# Comparing antibody variants against YcfA

The target is the bacterial protein YcfA, a predicted RNA-binding protein of the HicA-like family.

Target sequence: MRLPHEDTCPYRWDTMPDMKVKEFISLLERDGWIQVRQKGSHRQFRHPTKPGTVTVAGKPSADIPPGTLASALKQAGLTLGE

Starting antibody Fv, with heavy (HC) and light (LC) chains each numbered sequentially: VH: QVQLQESGPGLVKPSETLSLTCTVSGFLSPDDFFWWVRQAPGKGLEWLGVIGYYGIPIYNTPFTSRLTISVDTSKNQFSLKLSSVTAADTAVYYCARWDEDGDPHWGQGTLVTVSS VL: EIVLTQSPDFQSVTPKEKVTITCRASQSVSNYLHWYQQKPDQSPKLLIKHASTLQSGIPSRFSGSGSGTDFTLTINSLEAEDAATYYCQQSDGSSFTFGQGTKLEIK

Backbone model:
């Protein structure tokens, strides 16, 4: 049994894994986040019972900038496991 | 006051599709989430799925092959279809709405019996 | 799938006593654990969200505590109207599982 990380998010831009927009959206969807709005390339996600809004920008095939990915993970309360 | 009302047949034959509609007073809000939950007689609560305004659902895993939830914003309705039903699907079915503040509003529930 | 196990399944209690109901999750759900009350022939009613936040309109004799895997619903000074079945529900991720329920009856 694995417990989730409850420490502060340690991610820095120089250690963030490469991730495409579509891969991050899939990660959000697996955690129960549902797209509720879209303006151009900006998608907003909300979770039915978790607070806050996560915004994901860019084409599905594009890479997410490392700092943007770290911030979005923190907003979603997620860690990347490894 | 927000009100939700389930409607649909109370009796469904085995192997057929159970179909229910929830009508929401006023308009469906883009910021809300719409739920289906059921309760077999004498048993506990079982969530079935949740859907947002733009029609993107999350289904409970055991039901992914049989369950479809949809939303019709022009009619202020969201719906449930459960295919290939058996007696185990006999339950009171509730619809519910959670607004963006986390305030839930439940329908009164409708009993659906699966029987020959 | 995350399994929630409540204890006890059933309890018969005297008014004004303190009642404690527990919910144990098979893996951590952080604070994404909620408590519902359901009276016979009624829809469920949310009492507490996110482990400890009391919903508006719910009497202050209800409180919740815990995080991770172990959670508690407490009713201080039980009243006759609290006879009901109580469910915990988790919402960590894309699963929204309920516990099996705890039925409280008034002696």
């Amino acid at each position: 049994m694995r417990l989730p990380h409850e420490d502060t998010c340690p991610y820095r831009w120089d250690t963030m894994p490469d991730m495409k927009v579509k891969e991050f959206i899939s990660l959000l969807e697996r955690d129960g986040w549902i797209q509720v709005r879209q303006k151009g390339s900006h998608r907003q996600f909300r979770h039915p019972t978790k607070p806050g809004t996560v915004t994901v920008a860019g084409k599905p095939s594009a890479d997410i900038p490392p700092g943007t990915l770290a911030s979005a993970l923190k907003q979603a309360g997620l860690t990347l496991g490894e | 006051q927000v009100q939700l009302q389930e409607s649909g047949p109370g009796l469904v034959k085995p192997s057929e599709t159970l179909s229910l509609t929830c009508t929401v007073s006023g308009f469906l809000s883009p910021d809300d989430f719409f739920w289906w939950v059921r309760q077999a007689p004498g048993k506990g609560l079982e969530w079935l799925g949740v859907i947002g305004y733009y029609g993107i659902p999350i289904y409970n895993t055991p039901f992914t092959s049989r369950l479809t939830i949809s939303v019709d914003t022009s009619k202020n309705q969201f719906s449930l279809k459960l295919s290939s039903v058996t007696a185990a699907d006999t339950a009171v079915y509730y619809c519910a709405r959670w607004d963006e503040d986390g305030d839930p509003h439940w329908g009164q529930g409708t009993l659906v019996t699966v029987s020959s | 799938e995350i399994v929630l196990t409540q204890s006890p399944d059933f309890q018969s209690v005297t008014p004004k006593e303190k009642v404690t109901i527990t919910c144990r999750a098979s893996q951590s759900v952080s604070n994404y654990l909620h408590w519902y009350q359901q009276k016979p022939d009624q829809s469920p009613k949310l009492l507490i969200k996110h482990a400890s936040t009391l919903q508006s309109g719910i009497p202050s004799r209800f409180s919740g505590s815990g995080s991770g895997t172990d959670f508690t619903l407490t009713i201080n000074s039980l009243e006759a109207e609290d006879a009901a079945t109580y469910y915990c529900q988790q919402s960590d991720g894309s699963s929204f599982t309920f516990g099996q329920g705890t039925k409280l009856e008034i002696k």

All structures and binding outcomes here are computed predictions, and none comes from an experiment.

## Round 1: HC F33E and LC H50S

HC F33 rests against target I34, V36, R46, H47 and P48, while LC H50 hydrogen-bonds to the backbone of target T49. Is the variant with glutamate and serine predicted to bind more strongly than the parent sequence, here the starting design?

Result: No, weaker, and it cannot be placed reliably on the target. Putting a charge on a partly hydrophobic patch is a plausible cause, but either mutation could be responsible.

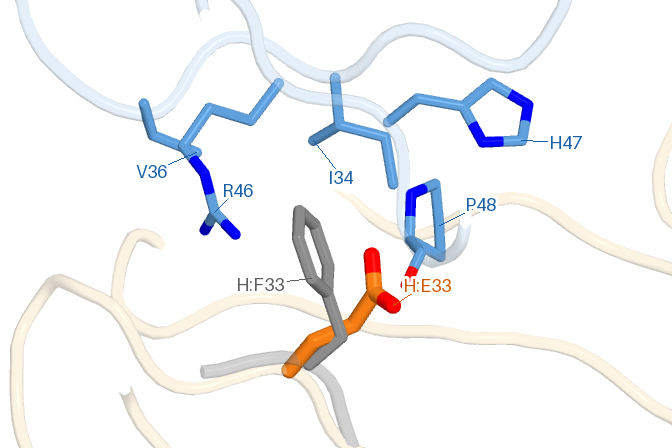
HC F33E, laid onto the earlier pose, with the old side chain gray, the new one orange and target I34, V36, R46, H47 and P48 blue. Throughout, dashed lines are the polar contacts of just the one model drawn; the description keeps to bonds found in a majority of the models.

## Round 2: HC D31M

HC D31 forms a salt bridge with target R37 and a backbone hydrogen bond to target R46. Would methionine here be preferred for engaging the target?

Result: No, the parent sequence is predicted to bind better. The variant's pose is uncertain, but a neutral side chain cannot form the salt bridge, which probably matters beside these arginines.

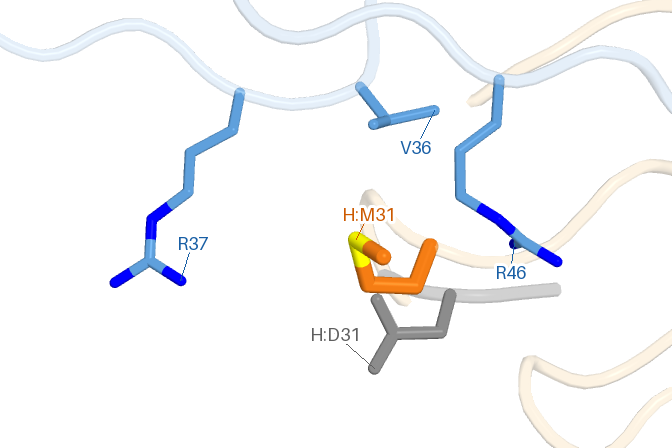
HC D31M beside target V36, R37 and R46.

## Round 3: LC S94I

LC S94 hydrogen-bonds to the backbone of target R30. How does an isoleucine variant compare with the parent sequence in predicted affinity?

Result: It falls short. No dependable pose emerges, so it is only an inference that a small polar residue suits this stretch of backbone better than a bulky hydrophobic one.

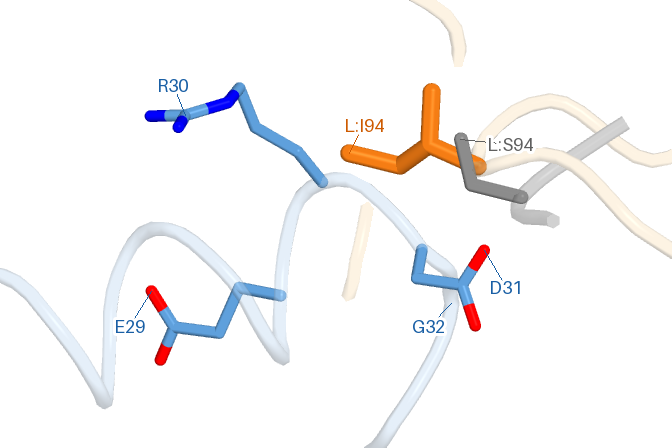
LC S94I near target E29, R30, D31 and G32.

## Round 4: LC S91V

LC S91, in CDR-L3, lies against target T49 and hydrogen-bonds to it. Is the valine variant expected to be a stronger binder?

Result: Yes, much stronger, and it becomes the parent sequence. Valine still touches target T49, with a backbone hydrogen bond, and LC F96 now meets that threonine too. A small branched hydrophobe probably fits more snugly against threonine's methyl group.

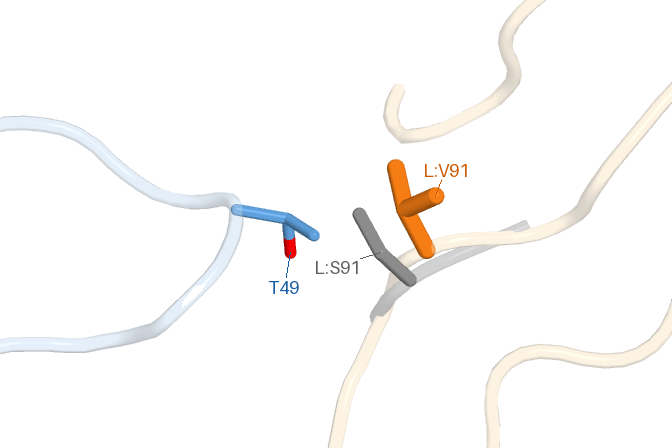
LC S91V next to target T49.

## Round 5: LC H50L

LC H50, in CDR-L2, hydrogen-bonds to the backbone of target T49. Would leucine be the better choice for engaging the target?

Result: No, the parent sequence binds better in the prediction. Leucine only grazes target T49. Its side chain cannot make a hydrogen bond and apparently offers too little packing in exchange.

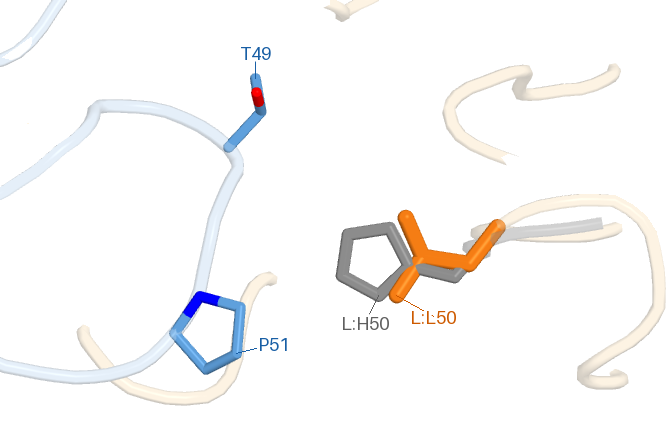
LC H50L with target T49 and P51.

## Round 6: HC I58R

HC I58, in CDR-H2, sits against target G32 and I34. Where does an arginine variant stand in computed affinity?

Result: Below the parent sequence. Arginine reaches target E29 and bonds to its backbone, but the pose shifts. Despite some new packing, HC D31 loses its salt bridge to target R37, and HC W35 and HC V50 leave target T49 and P48, respectively. These losses seem to outweigh the gains.

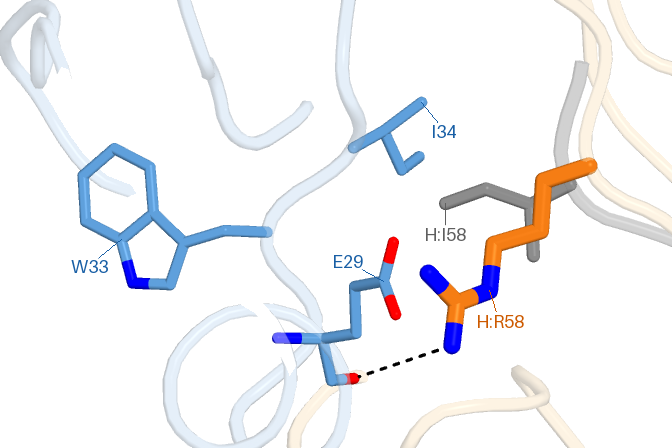
HC I58R near target E29, W33 and I34, with the old binder laid onto the new pose.

## Round 7: HC Y54E

HC Y54, also in CDR-H2, leans on target V36. Does glutamate here make a stronger predicted binder?

Result: No, the two are about equivalent, and the parent sequence stays. Glutamate also touches target V36, presumably through its methylene groups, so this contact appears not to need an aromatic ring.

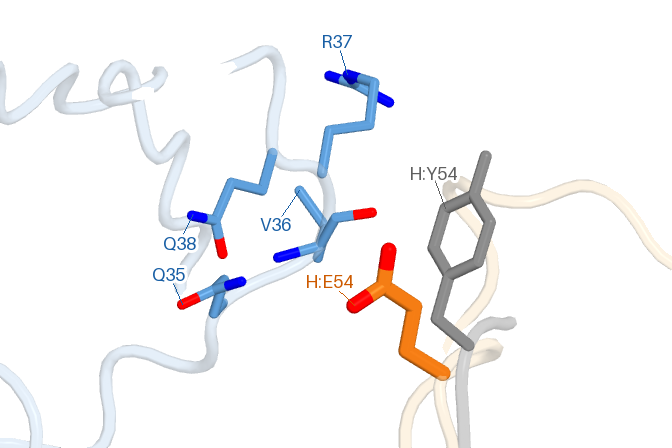
HC Y54E alongside target Q35, V36, R37 and Q38.

## Round 8: LC D92T

LC D92 forms a salt bridge with target K50 but also lies near the like charge of target D31. Would neutral threonine be preferred?

Result: No, the parent sequence is predicted to bind far better. Threonine hardly reaches target K50. The salt bridge seems to be worth more than any relief from repulsion.

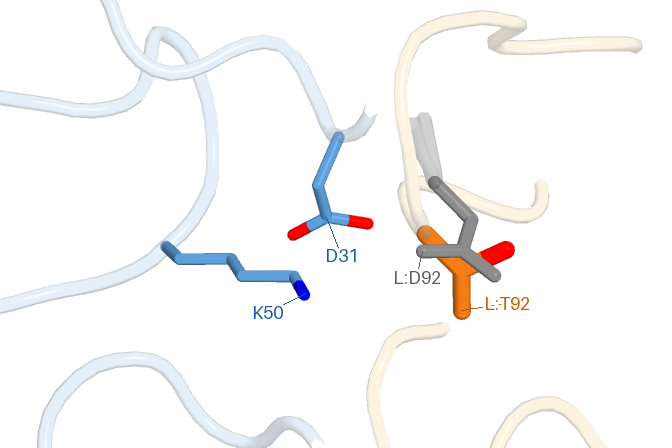
LC D92T with target D31 and K50.

## Round 9: LC V91E

LC V91 nestles against target T49 and makes a backbone hydrogen bond to it. How does glutamate compare in modelled affinity?

Result: It falls far short of the parent sequence, with no trustworthy pose. Burying a carboxylate is costly, which may explain why this spot accepts serine and favors valine but resists glutamate.

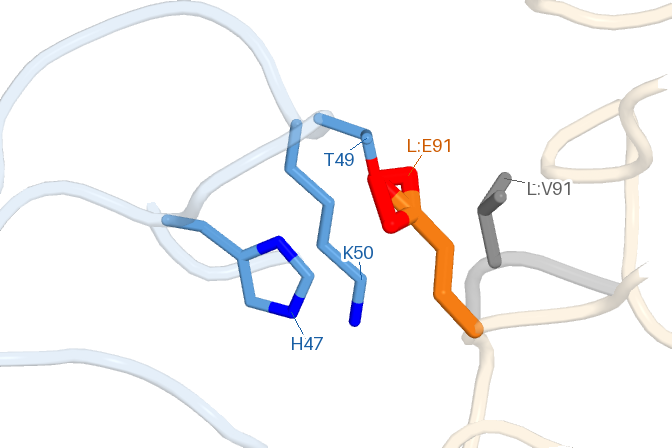
LC V91E near target H47, T49 and K50.

## Round 10: HC G102L

HC G102, in CDR-H3, has no consistent contact with the target. Is a leucine variant predicted to bind more strongly?

Result: Yes, and the mutation joins the parent sequence. Leucine covers target T49, K50 and P51, probably filling space that glycine leaves empty. At target R46, HC E100 gains a backbone hydrogen bond, while HC D31 trades its own for packing.

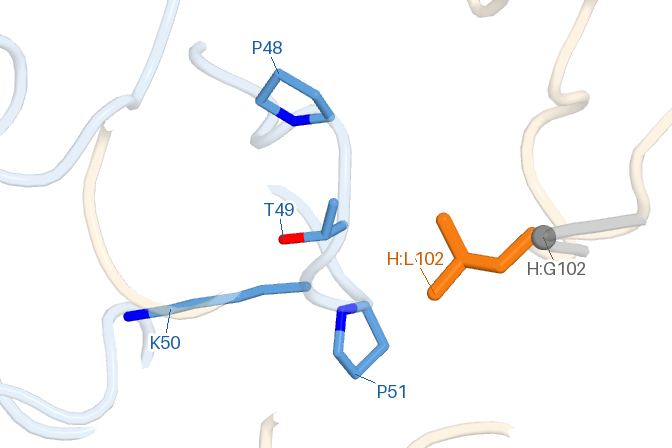
HC G102L beside target P48, T49, K50 and P51.

## Round 11: LC G93Y

LC G93, in CDR-L3, makes a backbone hydrogen bond to target H47. Would tyrosine be preferred for engaging the target?

Result: No, predicted binding is far better with the parent sequence. Tyrosine finds no lasting contact, although LC H50 now touches target P51. The loop may need glycine's small size or flexibility to present its backbone.

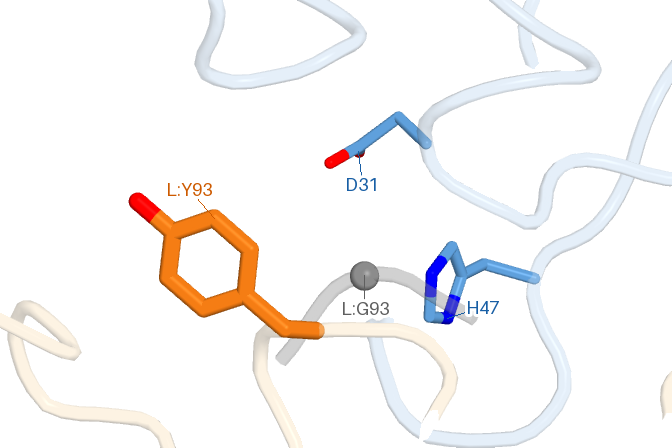
LC G93Y with target D31 and H47.

## Round 12: HC P30Q

HC P30, in CDR-H1, only brushes target V36 and R37. How does a glutamine variant compare in expected affinity?

Result: It closely matches the parent sequence, which is kept. Glutamine merely skims target R37, so one marginal contact seems to replace another.

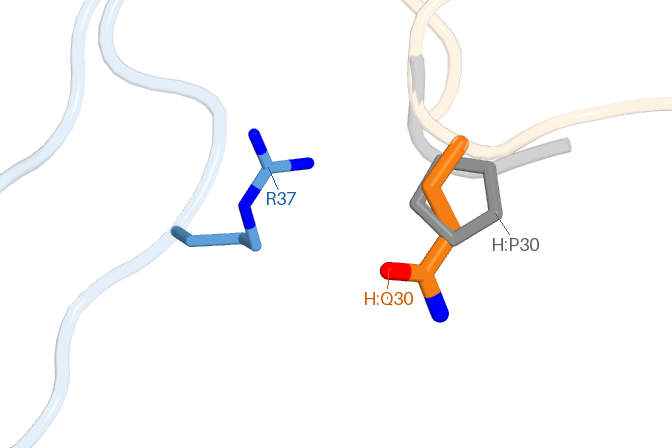
HC P30Q next to target R37.

## Round 13: HC P30S and HC Y54I

HC P30 lies at the fringe of target V36 and R37, and HC Y54 rests on target V36. Do serine and isoleucine together give a stronger predicted binder?

Result: Yes, stronger, and both enter the parent sequence. HC S30 touches target R37 and hydrogen-bonds to it, while HC I54 spans target Q35 and V36. HC F33 and HC I56 gain packing on the same strand. Compact side chains may let these loops settle closer, though neither mutation can be credited alone.

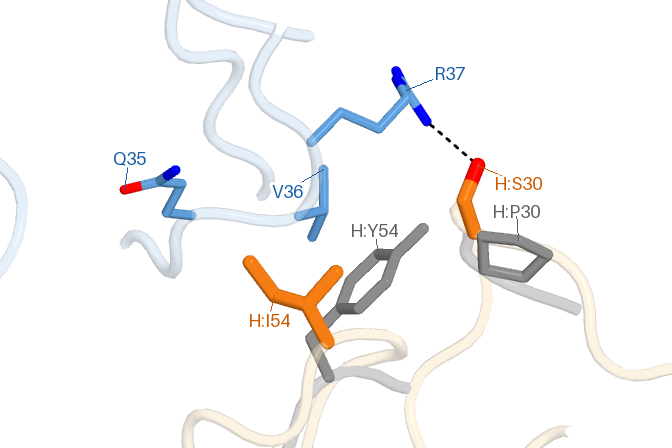
HC Y54I and HC P30S along target Q35, V36 and R37.

## Round 14: HC L102T and LC S94F

HC L102 lies over target T49 and K50, and LC S94 bonds to the backbone of target R30. Would threonine and phenylalanine be preferred at these positions?

Result: No, the parent sequence is expected to bind far better. HC T102 makes no stable contact, and LC F94 touches target R30 without the hydrogen bond. HC W98 gains a bond to the backbone of target P48, but HC E100 loses its bond to target R46. Lost packing and lost bonds may both contribute.

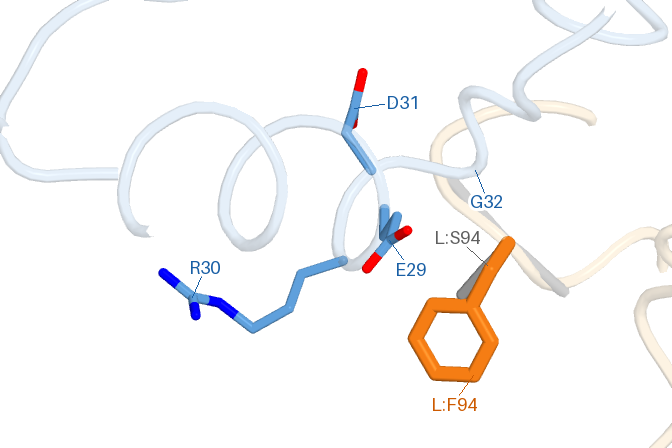
LC S94F near target E29, R30, D31 and G32.

## Round 15: LC G93N

Asparagine now replaces LC G93, the backbone partner of target H47. How does its computed affinity compare?

Result: It falls well short of the parent sequence. Asparagine only grazes target R30, D31 and G32. The bond to target H47 disappears, as does the hold of HC S30 on target R37. Even a modest polar side chain appears to disturb the fit.

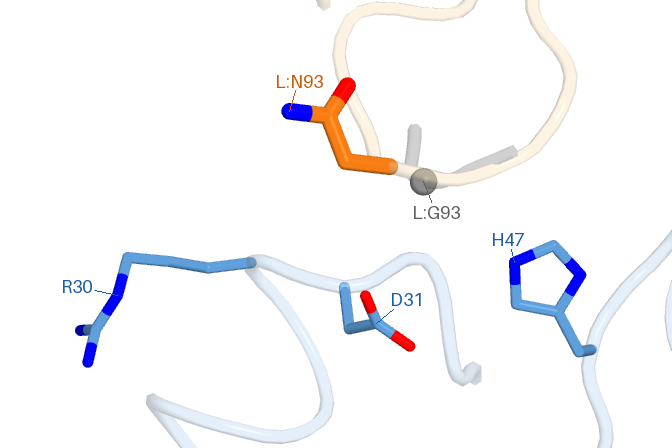
LC G93N with target R30, D31 and H47.

## Round 16: HC L102H and LC G93L

HC L102 contacts target T49 and K50, while LC G93 bonds to target H47. Is a variant with histidine and leucine, respectively, a stronger predicted binder?

Result: No, far weaker. HC H102 meets target P48 and T49, bonding to the proline's backbone. LC L93 touches target R2 and D31, and LC D92 takes over the bond to target H47. The other LC G93 variants make losing glycine a likely cause, but the histidine's share is unknown.

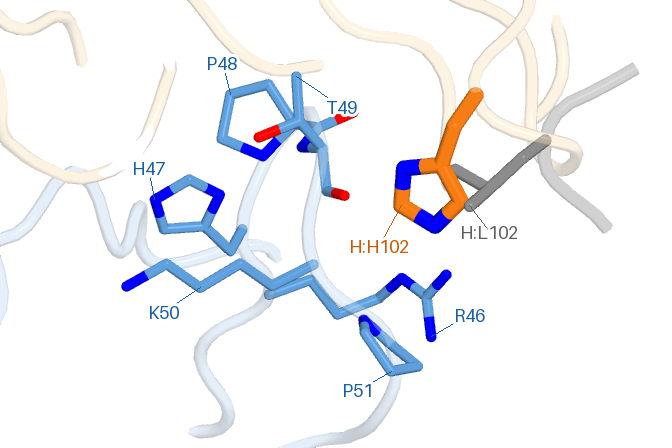
HC L102H beside target R46 through P51.

## Round 17: LC D92F

LC D92 pairs with target K50, close to target D31. Would phenylalanine be preferred here?

Result: No, the parent sequence has the better predicted binding. The ring finds no steady partner, and HC W35 loses contact with target P48. As with threonine, the missing salt bridge is the likely reason.

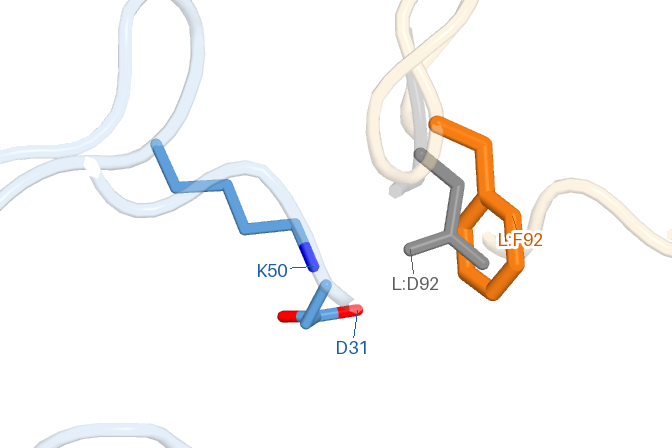
LC D92F with target D31 and K50.

## What the target wants from a binder

The best design overall carries LC S91V, HC G102L, HC P30S and HC Y54I. It is predicted to bind far better than the starting design, and its interface is modelled with confidence.

Final sequence: VH: QVQLQESGPGLVKPSETLSLTCTVSGFLSSDDFFWWVRQAPGKGLEWLGVIGYIGIPIYNTPFTSRLTISVDTSKNQFSLKLSSVTAADTAVYYCARWDEDLDPHWGQGTLVTVSS VL: EIVLTQSPDFQSVTPKEKVTITCRASQSVSNYLHWYQQKPDQSPKLLIKHASTLQSGIPSRFSGSGSGTDFTLTINSLEAEDAATYYCQQVDGSSFTFGQGTKLEIK

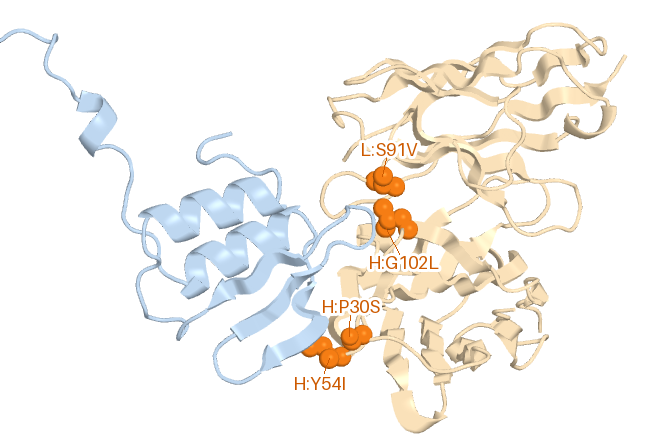
The whole final complex, with the target pale blue, the binder pale orange and the side chains that differ from the start as orange spheres.

The predictions favor hydrophobic packing around the target loop from H47 to P51, with compact valine at LC 91 and leucine at HC 102. They also favor keeping the polar links to that loop: histidine at LC 50, aspartate at LC 92 and glycine at LC 93. Nearby, serine at LC 94 suits the backbone of target R30.

Along the target strand from I34 to R37, the favored design packs with phenylalanine at HC 33 and isoleucines at HC 54, 56 and 58. Aspartate at HC 31 pairs with target R37 and R46, and serine at HC 30 adds a hydrogen bond. HC 30 and HC 54 tolerate some variation, and their predicted gain is shown only as a pair.

The predictions argue against glutamate at LC 91, arginine at HC 58, bulky hydrophobes at LC 94, replacing LC G93, and removing the negative charge at HC 31 or LC 92.